# A nanobody against a rhodanese domain

The target is a rhodanese domain-containing protein from Pseudomonadota: MNRITSCELMEWQTAGRSFTLLDVRREAVRAADAAVIADAHWLDPESVLRWKDSVPRDRPVVLYCAHGHEISQGIAATLEAMGLDARYLVDGFSGWRDAGRPTQGL

The starting binder is a nanobody (VHH): QVQLVESGGGLVQAGDSLRLSCAASGRTSSNYAMGWFRQALGKEREFVAVILLIFGNTYYTDSVKGRFTISRDNAKNTVYLQMNSLKPEDTAVYYCARGSNLNLKEGADESEYDYWGQGTQVTVSS

Backbone model:
Amino acid sequence: MNRITSCELMEWQTAGRSFTLLDVRREAVRAADAAVIADAHWLDPESVLRWKDSVPRDRPVVLYCAHGHEISQGIAATLEAMGLDARYLVDGFSGWRDAGRPTQGL
Amino acid sequence: QVQLVESGGGLVQAGDSLRLSCAASGRTSSNYAMGWFRQALGKEREFVAVILLIFGNTYYTDSVKGRFTISRDNAKNTVYLQMNSLKPEDTAVYYCARGSNLNLKEGADESEYDYWGQGTQVTVSS
């Protein structure tokens, strides 16, 4: 499955590339972090079977969870099996914040 | 608590166009669906169109495909139904509805909608 680093994601945002950004942190984790990456849409990772078919197929999708582990990787694999260009953010939201990248409040 | 107000209904002739608006107010989540339903006199309420607001996916009942277009203006919290080539069988009270639907299959099921407008009458004379 494909991955994307925080540096690459920042480059995509700065360049104005067309992609979908999904925040798939569990609701409580997202609320505790109280911050998001700009333009991210939150989708409940426990409801992936309900929303997976609605994800646009004409552009890359980037998913992030808290640390870039099982949740975002599992969903990226699911979307990739459906034929989407799906990538997970290496080290997740924590890695983005630790690299000093910009965040927005909830 | 979300309040939905439809507008734009009226009396038109077959072949005419109308645009319905559904303005939403009150607290709302960022991930929801808006649907249009209609009820003709003496009939069950039926699904017309749905839009998933996060991605803009749309779905229409067969009888309106190619004639009706659902669209959104997120800045105004408003959803529209553009109705072209109207037929007498389109005569109905049109309702907008809001639900937390995550896919288009759920969006066609009226039981998945939590908030409903009061309706606006569309009458198409032959």

The site combines helical residues of the target (Arg50, Trp51, Ser54), strand residues (Thr20, Leu22, His41, Trp42) and loop residues (Leu43, Val55, Pro56). The nanobody meets it with Ile54 and Phe55 of CDR2 and Leu102, Asn103 and Glu106 of CDR3. Numbering runs sequentially along each chain and follows no antibody scheme.

All structures and binding effects here are predictions from modelled interfaces, not measurements. Each design is made from the current lead, initially the starting nanobody, and compared with it. Mutations carry forward only when a design takes the lead.

## CDR2 and CDR3 around the target helix

With asparagine 101 to aspartate, predicted binding deteriorates. Asn101, in CDR3, has no stable contact with the target, and the mutant cannot be placed with confidence. The mutation adds a negative charge near target Arg50, but the contacts do not explain the loss.

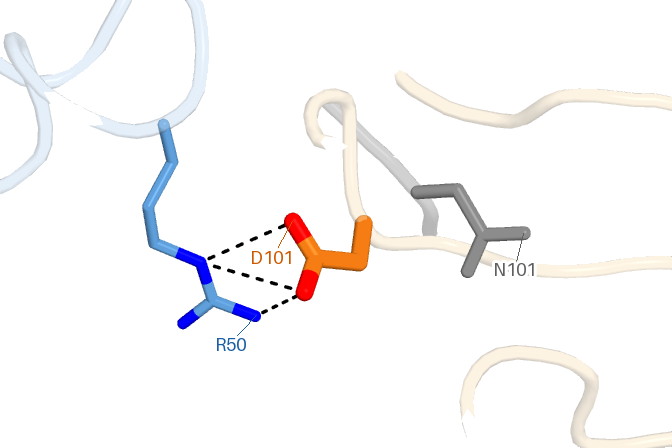
Asparagine 101 to aspartate near target Arg50, with the old side chain gray, the new one orange and target residues blue. Each close-up shows one of several predicted models, with close polar atoms joined by dashes; a bond that most other predictions lack is treated as absent in the text.

With phenylalanine 55 to leucine and asparagine 57 to aspartate, the binder is expected to bind far less tightly. Phe55 lies against target Thr20, Leu22, Leu43, Ser54, Val55 and Pro56, while its CDR2 neighbour Asn57 only grazes target Ser54. No reliable pose emerges. Losing the ring is a plausible cause, but the two mutations cannot be separated here.

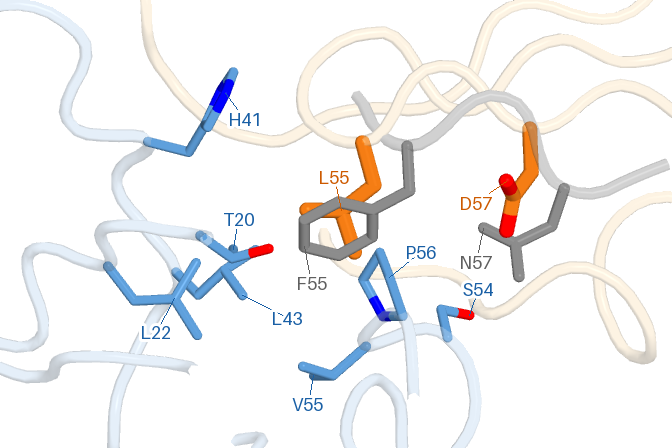
Phenylalanine 55 to leucine and asparagine 57 to aspartate, with target Leu22, Leu43, Ser54 and nearby residues.

With glutamate 106 to serine, the modelled binder holds the target less firmly. Glu106 forms a salt bridge with target Arg50, which a short, neutral serine cannot reproduce. That may be why the mutant's position becomes uncertain.

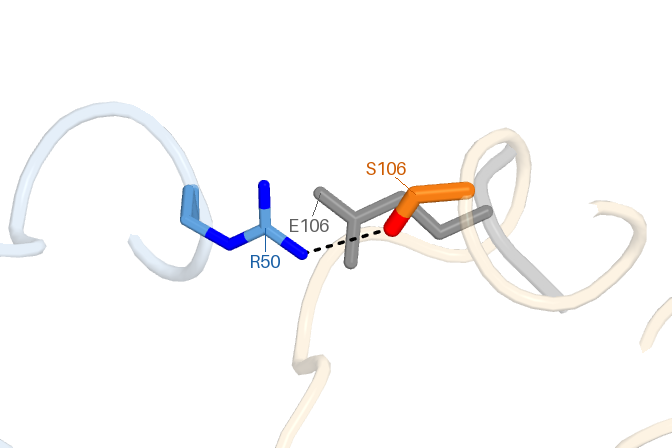
Glutamate 106 to serine beside target Arg50.

For phenylalanine 55 to isoleucine, computed binding deteriorates sharply. This time the ring is replaced on its own, and the complex again has no dependable arrangement. Hydrophobicity alone seems insufficient: a smaller, β-branched side chain probably cannot cover the patch from target Thr20 to Pro56 as a flat ring does.

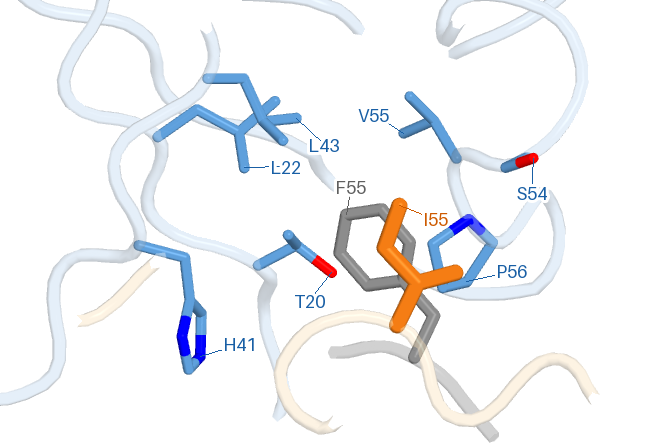
Phenylalanine 55 to isoleucine among target Thr20, Leu22, Leu43, Val55 and Pro56.

With asparagine 57 to serine, the binder is expected to bind less tightly. Serine stays polar but has less reach, and the mutant gives no trustworthy pose. Asn57's light touch on target Ser54 hardly accounts for this.

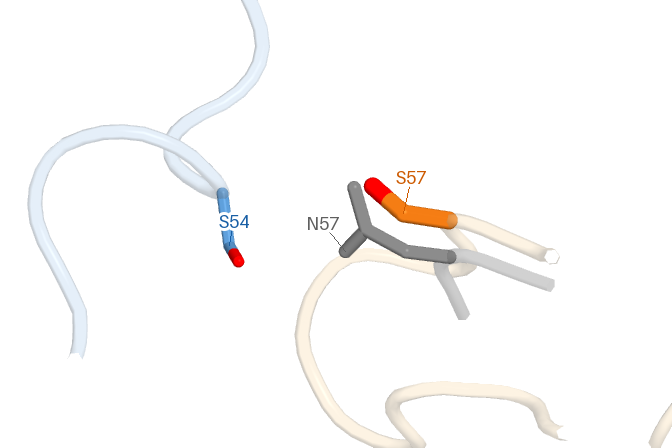
Asparagine 57 to serine beside target Ser54.

With leucine 52 to arginine and asparagine 57 to aspartate, the modelled binder holds the target far less firmly. Both original CDR2 residues just brush target Ser54, and the mutant's placement is unresolved. Two new charges at the interface edge may be costly to shield from water, though neither is tested alone.

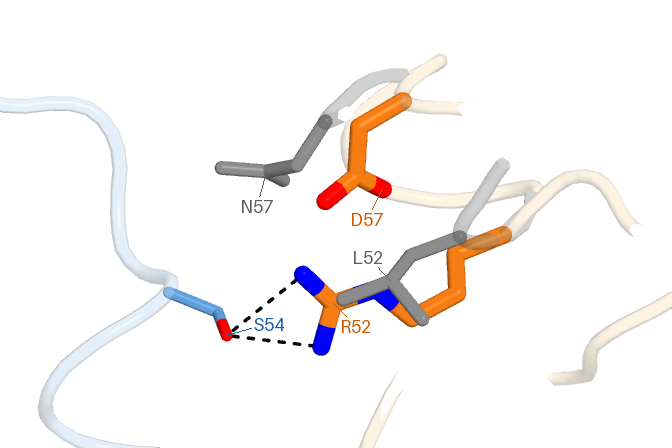
Leucine 52 to arginine and asparagine 57 to aspartate near target Ser54.

For isoleucine 54 to threonine with phenylalanine 55 to leucine, predicted binding falls steeply. The binder's Ile54 rests on target His41 and Leu43, next to the patch under Phe55. Together the mutations make the CDR2 tip smaller and more polar, which likely suits this surface poorly, and no convincing complex results.

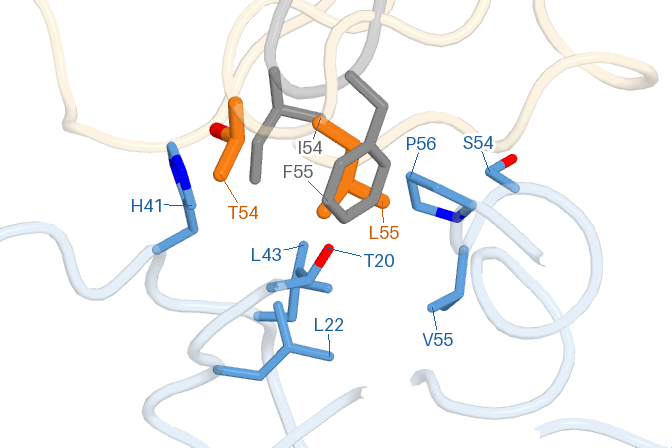
Isoleucine 54 to threonine and phenylalanine 55 to leucine, with target His41, Leu43 and the adjoining patch.

With phenylalanine 55 to tryptophan and asparagine 103 to threonine, the binder is expected to bind much less tightly. Asn103 hydrogen-bonds to the backbone of target Arg50, and the double mutant has no well-defined pose. The indole may be too bulky, threonine may miss that bond, or both.

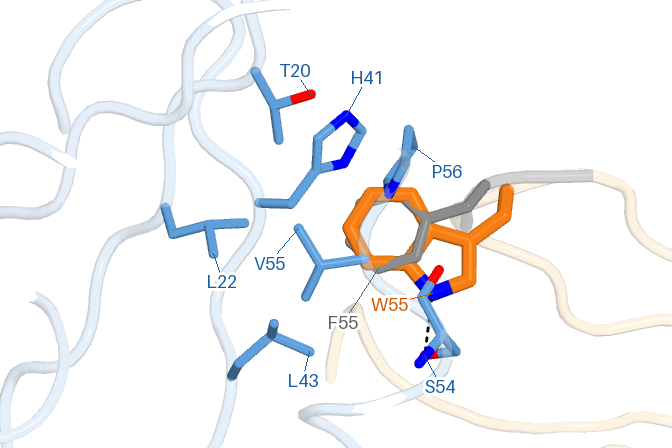
Phenylalanine 55 to tryptophan among target Thr20, Leu22, Leu43, Val55 and Pro56.

With asparagine 103 to isoleucine alone, the modelled binder holds the target less firmly. Isoleucine has no polar side-chain group to offer the backbone of target Arg50, a reasonable explanation for the mutant's uncertain placement.

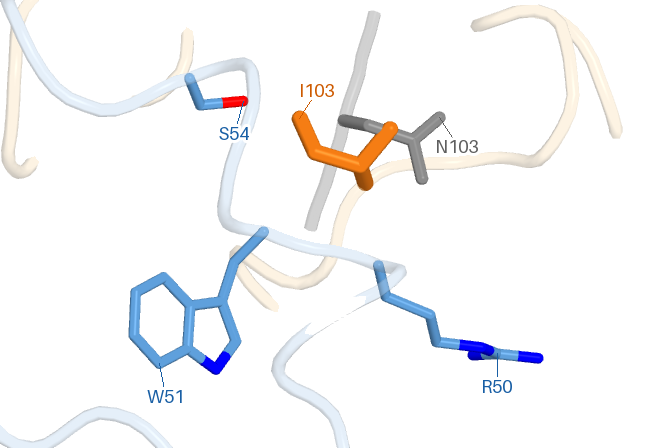
Asparagine 103 to isoleucine near target Arg50, Trp51 and Ser54.

## The periphery and the central contacts

For tyrosine 32 to aspartate with aspartate 109 to glutamate, predicted binding improves. Neither position, in CDR1 and CDR3 respectively, touches the target steadily before or after. Elsewhere, Phe55 gains contact with target His41, and Leu102 with target Leu43. The effect looks indirect, perhaps through how the loops settle, and cannot be assigned to either mutation. This design becomes the current lead, carrying both forward.

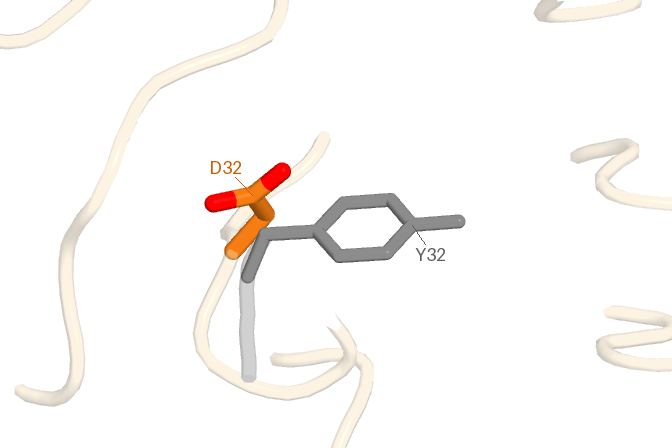
Tyrosine 32 to aspartate, with no target residue close enough to be drawn.

With glutamate 106 to isoleucine, the binder is expected to bind less tightly. The salt bridge to target Arg50 gives way to a glancing contact. Packing is also lost between Phe55 and target His41, Asn57 and target Ser54, and Leu102 and target Leu43. Since serine also costs predicted binding, the carboxylate appears to help seat the nanobody.

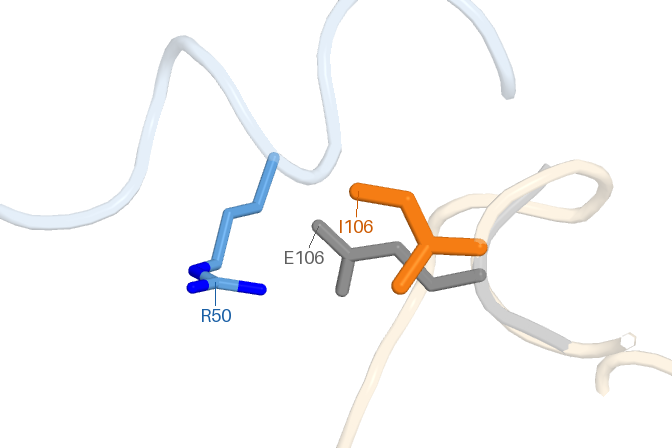
Glutamate 106 to isoleucine beside target Arg50.

With phenylalanine 55 to histidine and asparagine 103 to glutamine, the modelled binder holds the target far less firmly. Histidine puts a smaller, polar ring on a largely hydrophobic patch, while glutamine lengthens the side chain that bonds to target Arg50's backbone. Either could explain why no reliable complex is found.

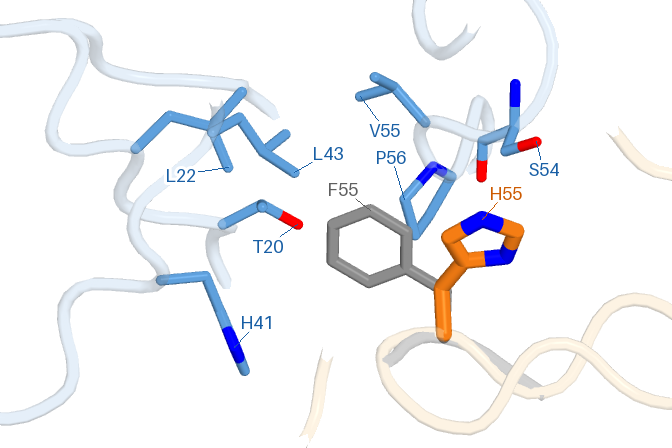
Phenylalanine 55 to histidine, laid onto the earlier design's pose, with target His41, Leu43, Val55 and nearby residues.

For leucine 102 to glycine, computed binding deteriorates. The backbone hydrogen bond to target Ser54 survives, but leucine's packing against target Leu43 and Trp51 disappears. The side chain seems to contribute in its own right, and glycine may also loosen CDR3.

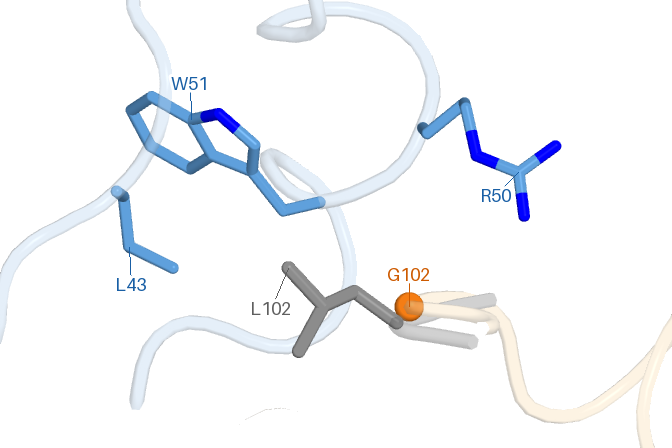
Leucine 102 to glycine near target Leu43, Arg50 and Trp51.

## CDR1 and the contacts with target Trp42 and Ser54

With asparagine 31 to glutamine, the binder is expected to bind more tightly. In the current lead, Asn31 of CDR1 hydrogen-bonds to the backbone of target Trp42, and glutamine keeps that bond. Its extra methylene may allow easier geometry, but the contacts show no clear gain, and a salt bridge from the binder's Glu112 to target Arg50 is actually lost. This design takes the lead, and Gln31 carries forward.

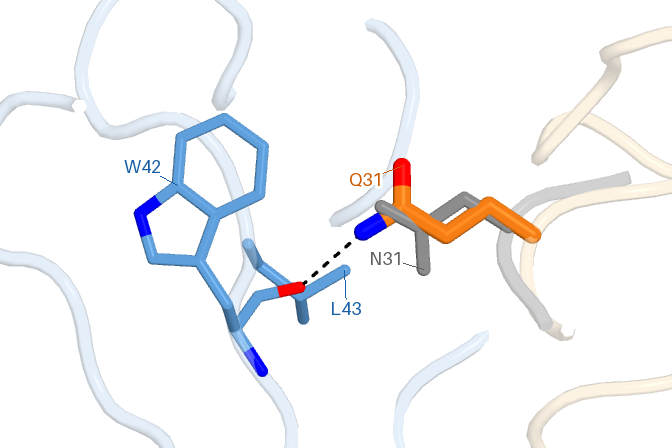
Asparagine 31 to glutamine beside target Trp42 and Leu43.

With leucine 102 to phenylalanine, the modelled binder holds the target far less firmly. The ring keeps the contact with target Trp51 and the backbone bond to target Ser54, and even reaches target Leu43, which leucine no longer does in the current lead. These contacts do not explain the drop. Taken with the glycine result, it suggests a space suited to a medium-sized side chain.

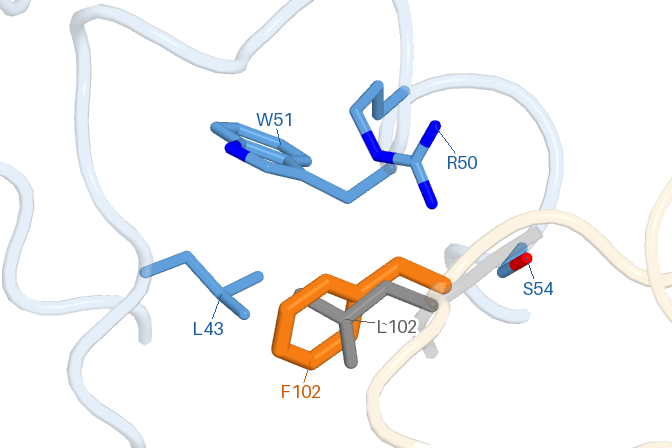
Leucine 102 to phenylalanine among target Leu43, Arg50, Trp51 and Ser54.

For glutamine 31 to isoleucine, predicted binding deteriorates sharply. The hydrogen bond to target Trp42 is gone, and isoleucine only skims target Trp42 and Leu43. Phe55 loses target His41, and Leu102 loses both target Trp51 and its bond to target Ser54. A new backbone bond from Asn101 to target Arg50 does not compensate. The amide at position 31 may therefore help align the other loops.

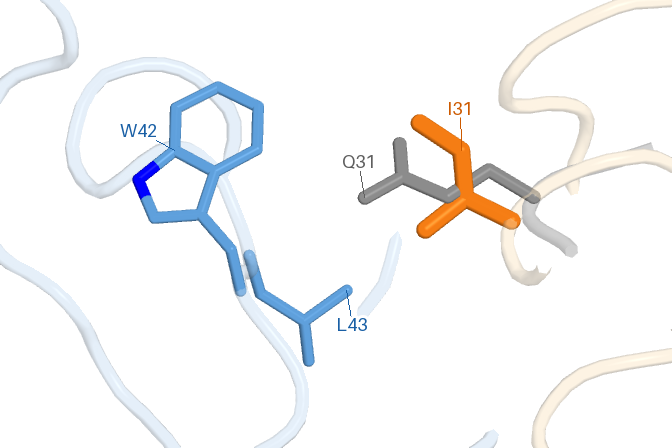
Glutamine 31 to isoleucine beside target Trp42 and Leu43.

With asparagine 57 to glycine, the binder is expected to bind much less tightly. In the current lead, Asn57 both packs against target Ser54 and hydrogen-bonds to its backbone. Glycine does neither, and added packing of Gln31 on target Trp42 is apparently too little to offset that.

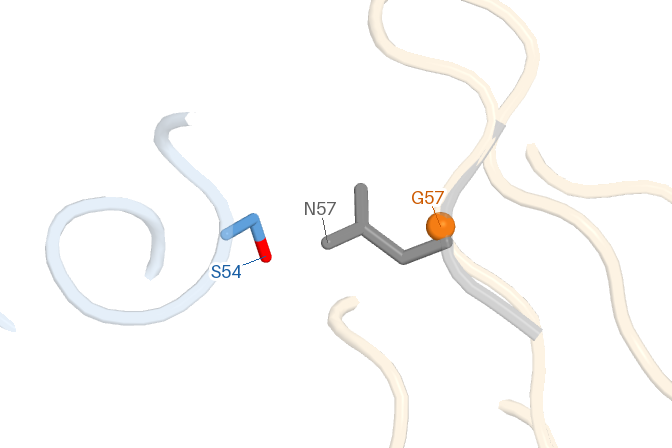
Asparagine 57 to glycine beside target Ser54.

With asparagine 57 to serine, now in the current lead, the modelled binder holds the target far less firmly. Serine loses the hydrogen bond and makes only marginal contact with target Ser54, probably because it is too short. The penalty exceeds that of the same mutation in the starting nanobody, consistent with Asn57 being more engaged here.

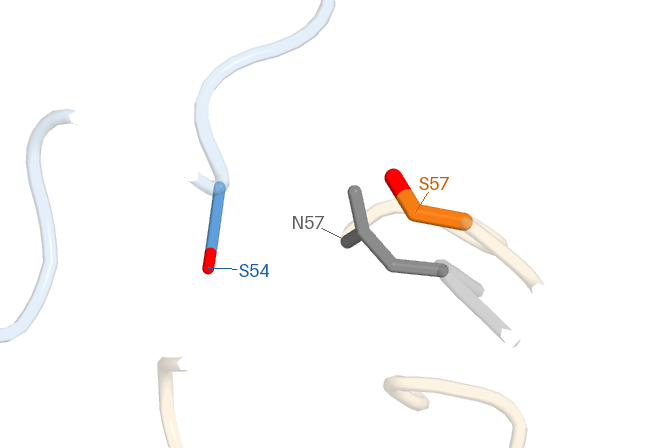
Asparagine 57 to serine in the current lead, beside target Ser54.

## The interface as a whole

The best design carries asparagine 31 to glutamine, tyrosine 32 to aspartate and aspartate 109 to glutamate: QVQLVESGGGLVQAGDSLRLSCAASGRTSSQDAMGWFRQALGKEREFVAVILLIFGNTYYTDSVKGRFTISRDNAKNTVYLQMNSLKPEDTAVYYCARGSNLNLKEGAEESEYDYWGQGTQVTVSS

It is predicted to bind far better than the starting nanobody, although its modelled interface is only moderately confident.

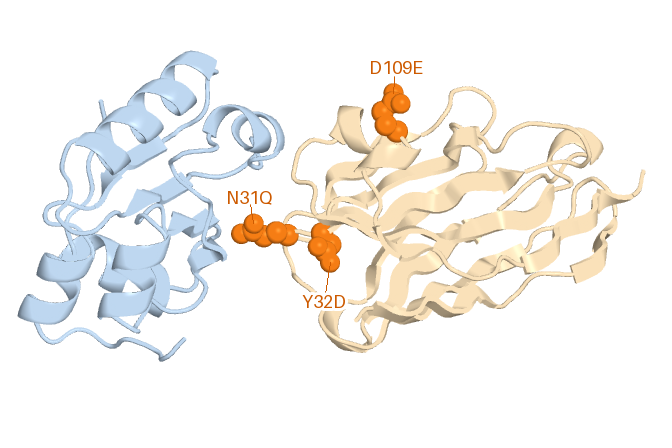
The final complex, with the target pale blue, the binder pale orange and side chains that differ from the start as orange spheres.

The predictions favor a hydrophobic CDR2 tip, with Phe55 spread across target Thr20, Leu22, His41, Leu43, Ser54, Val55 and Pro56, and Ile54 alongside on target His41 and Leu43. Every design replacing Phe55 fares far worse, though only isoleucine is tested alone. Against target Trp51, they favor a medium-sized aliphatic residue, Leu102, whose backbone also bonds to target Ser54.

Around this core, they favor amides that reach the target's backbone: Gln31 for Trp42 and Asn57 for Ser54. Asn103 and Glu106 are also worth keeping, since replacing either weakens predicted binding, although their early bonds to target Arg50 are not among the final model's main contacts. Asp32 and Glu109 are favored as a pair, apparently for indirect reasons.

The changes to avoid, on these predictions, are removing the ring at 55, shortening 57, putting glycine or phenylalanine at 102, adding a negative charge at 101, and placing isoleucine at the polar positions 31, 103 and 106.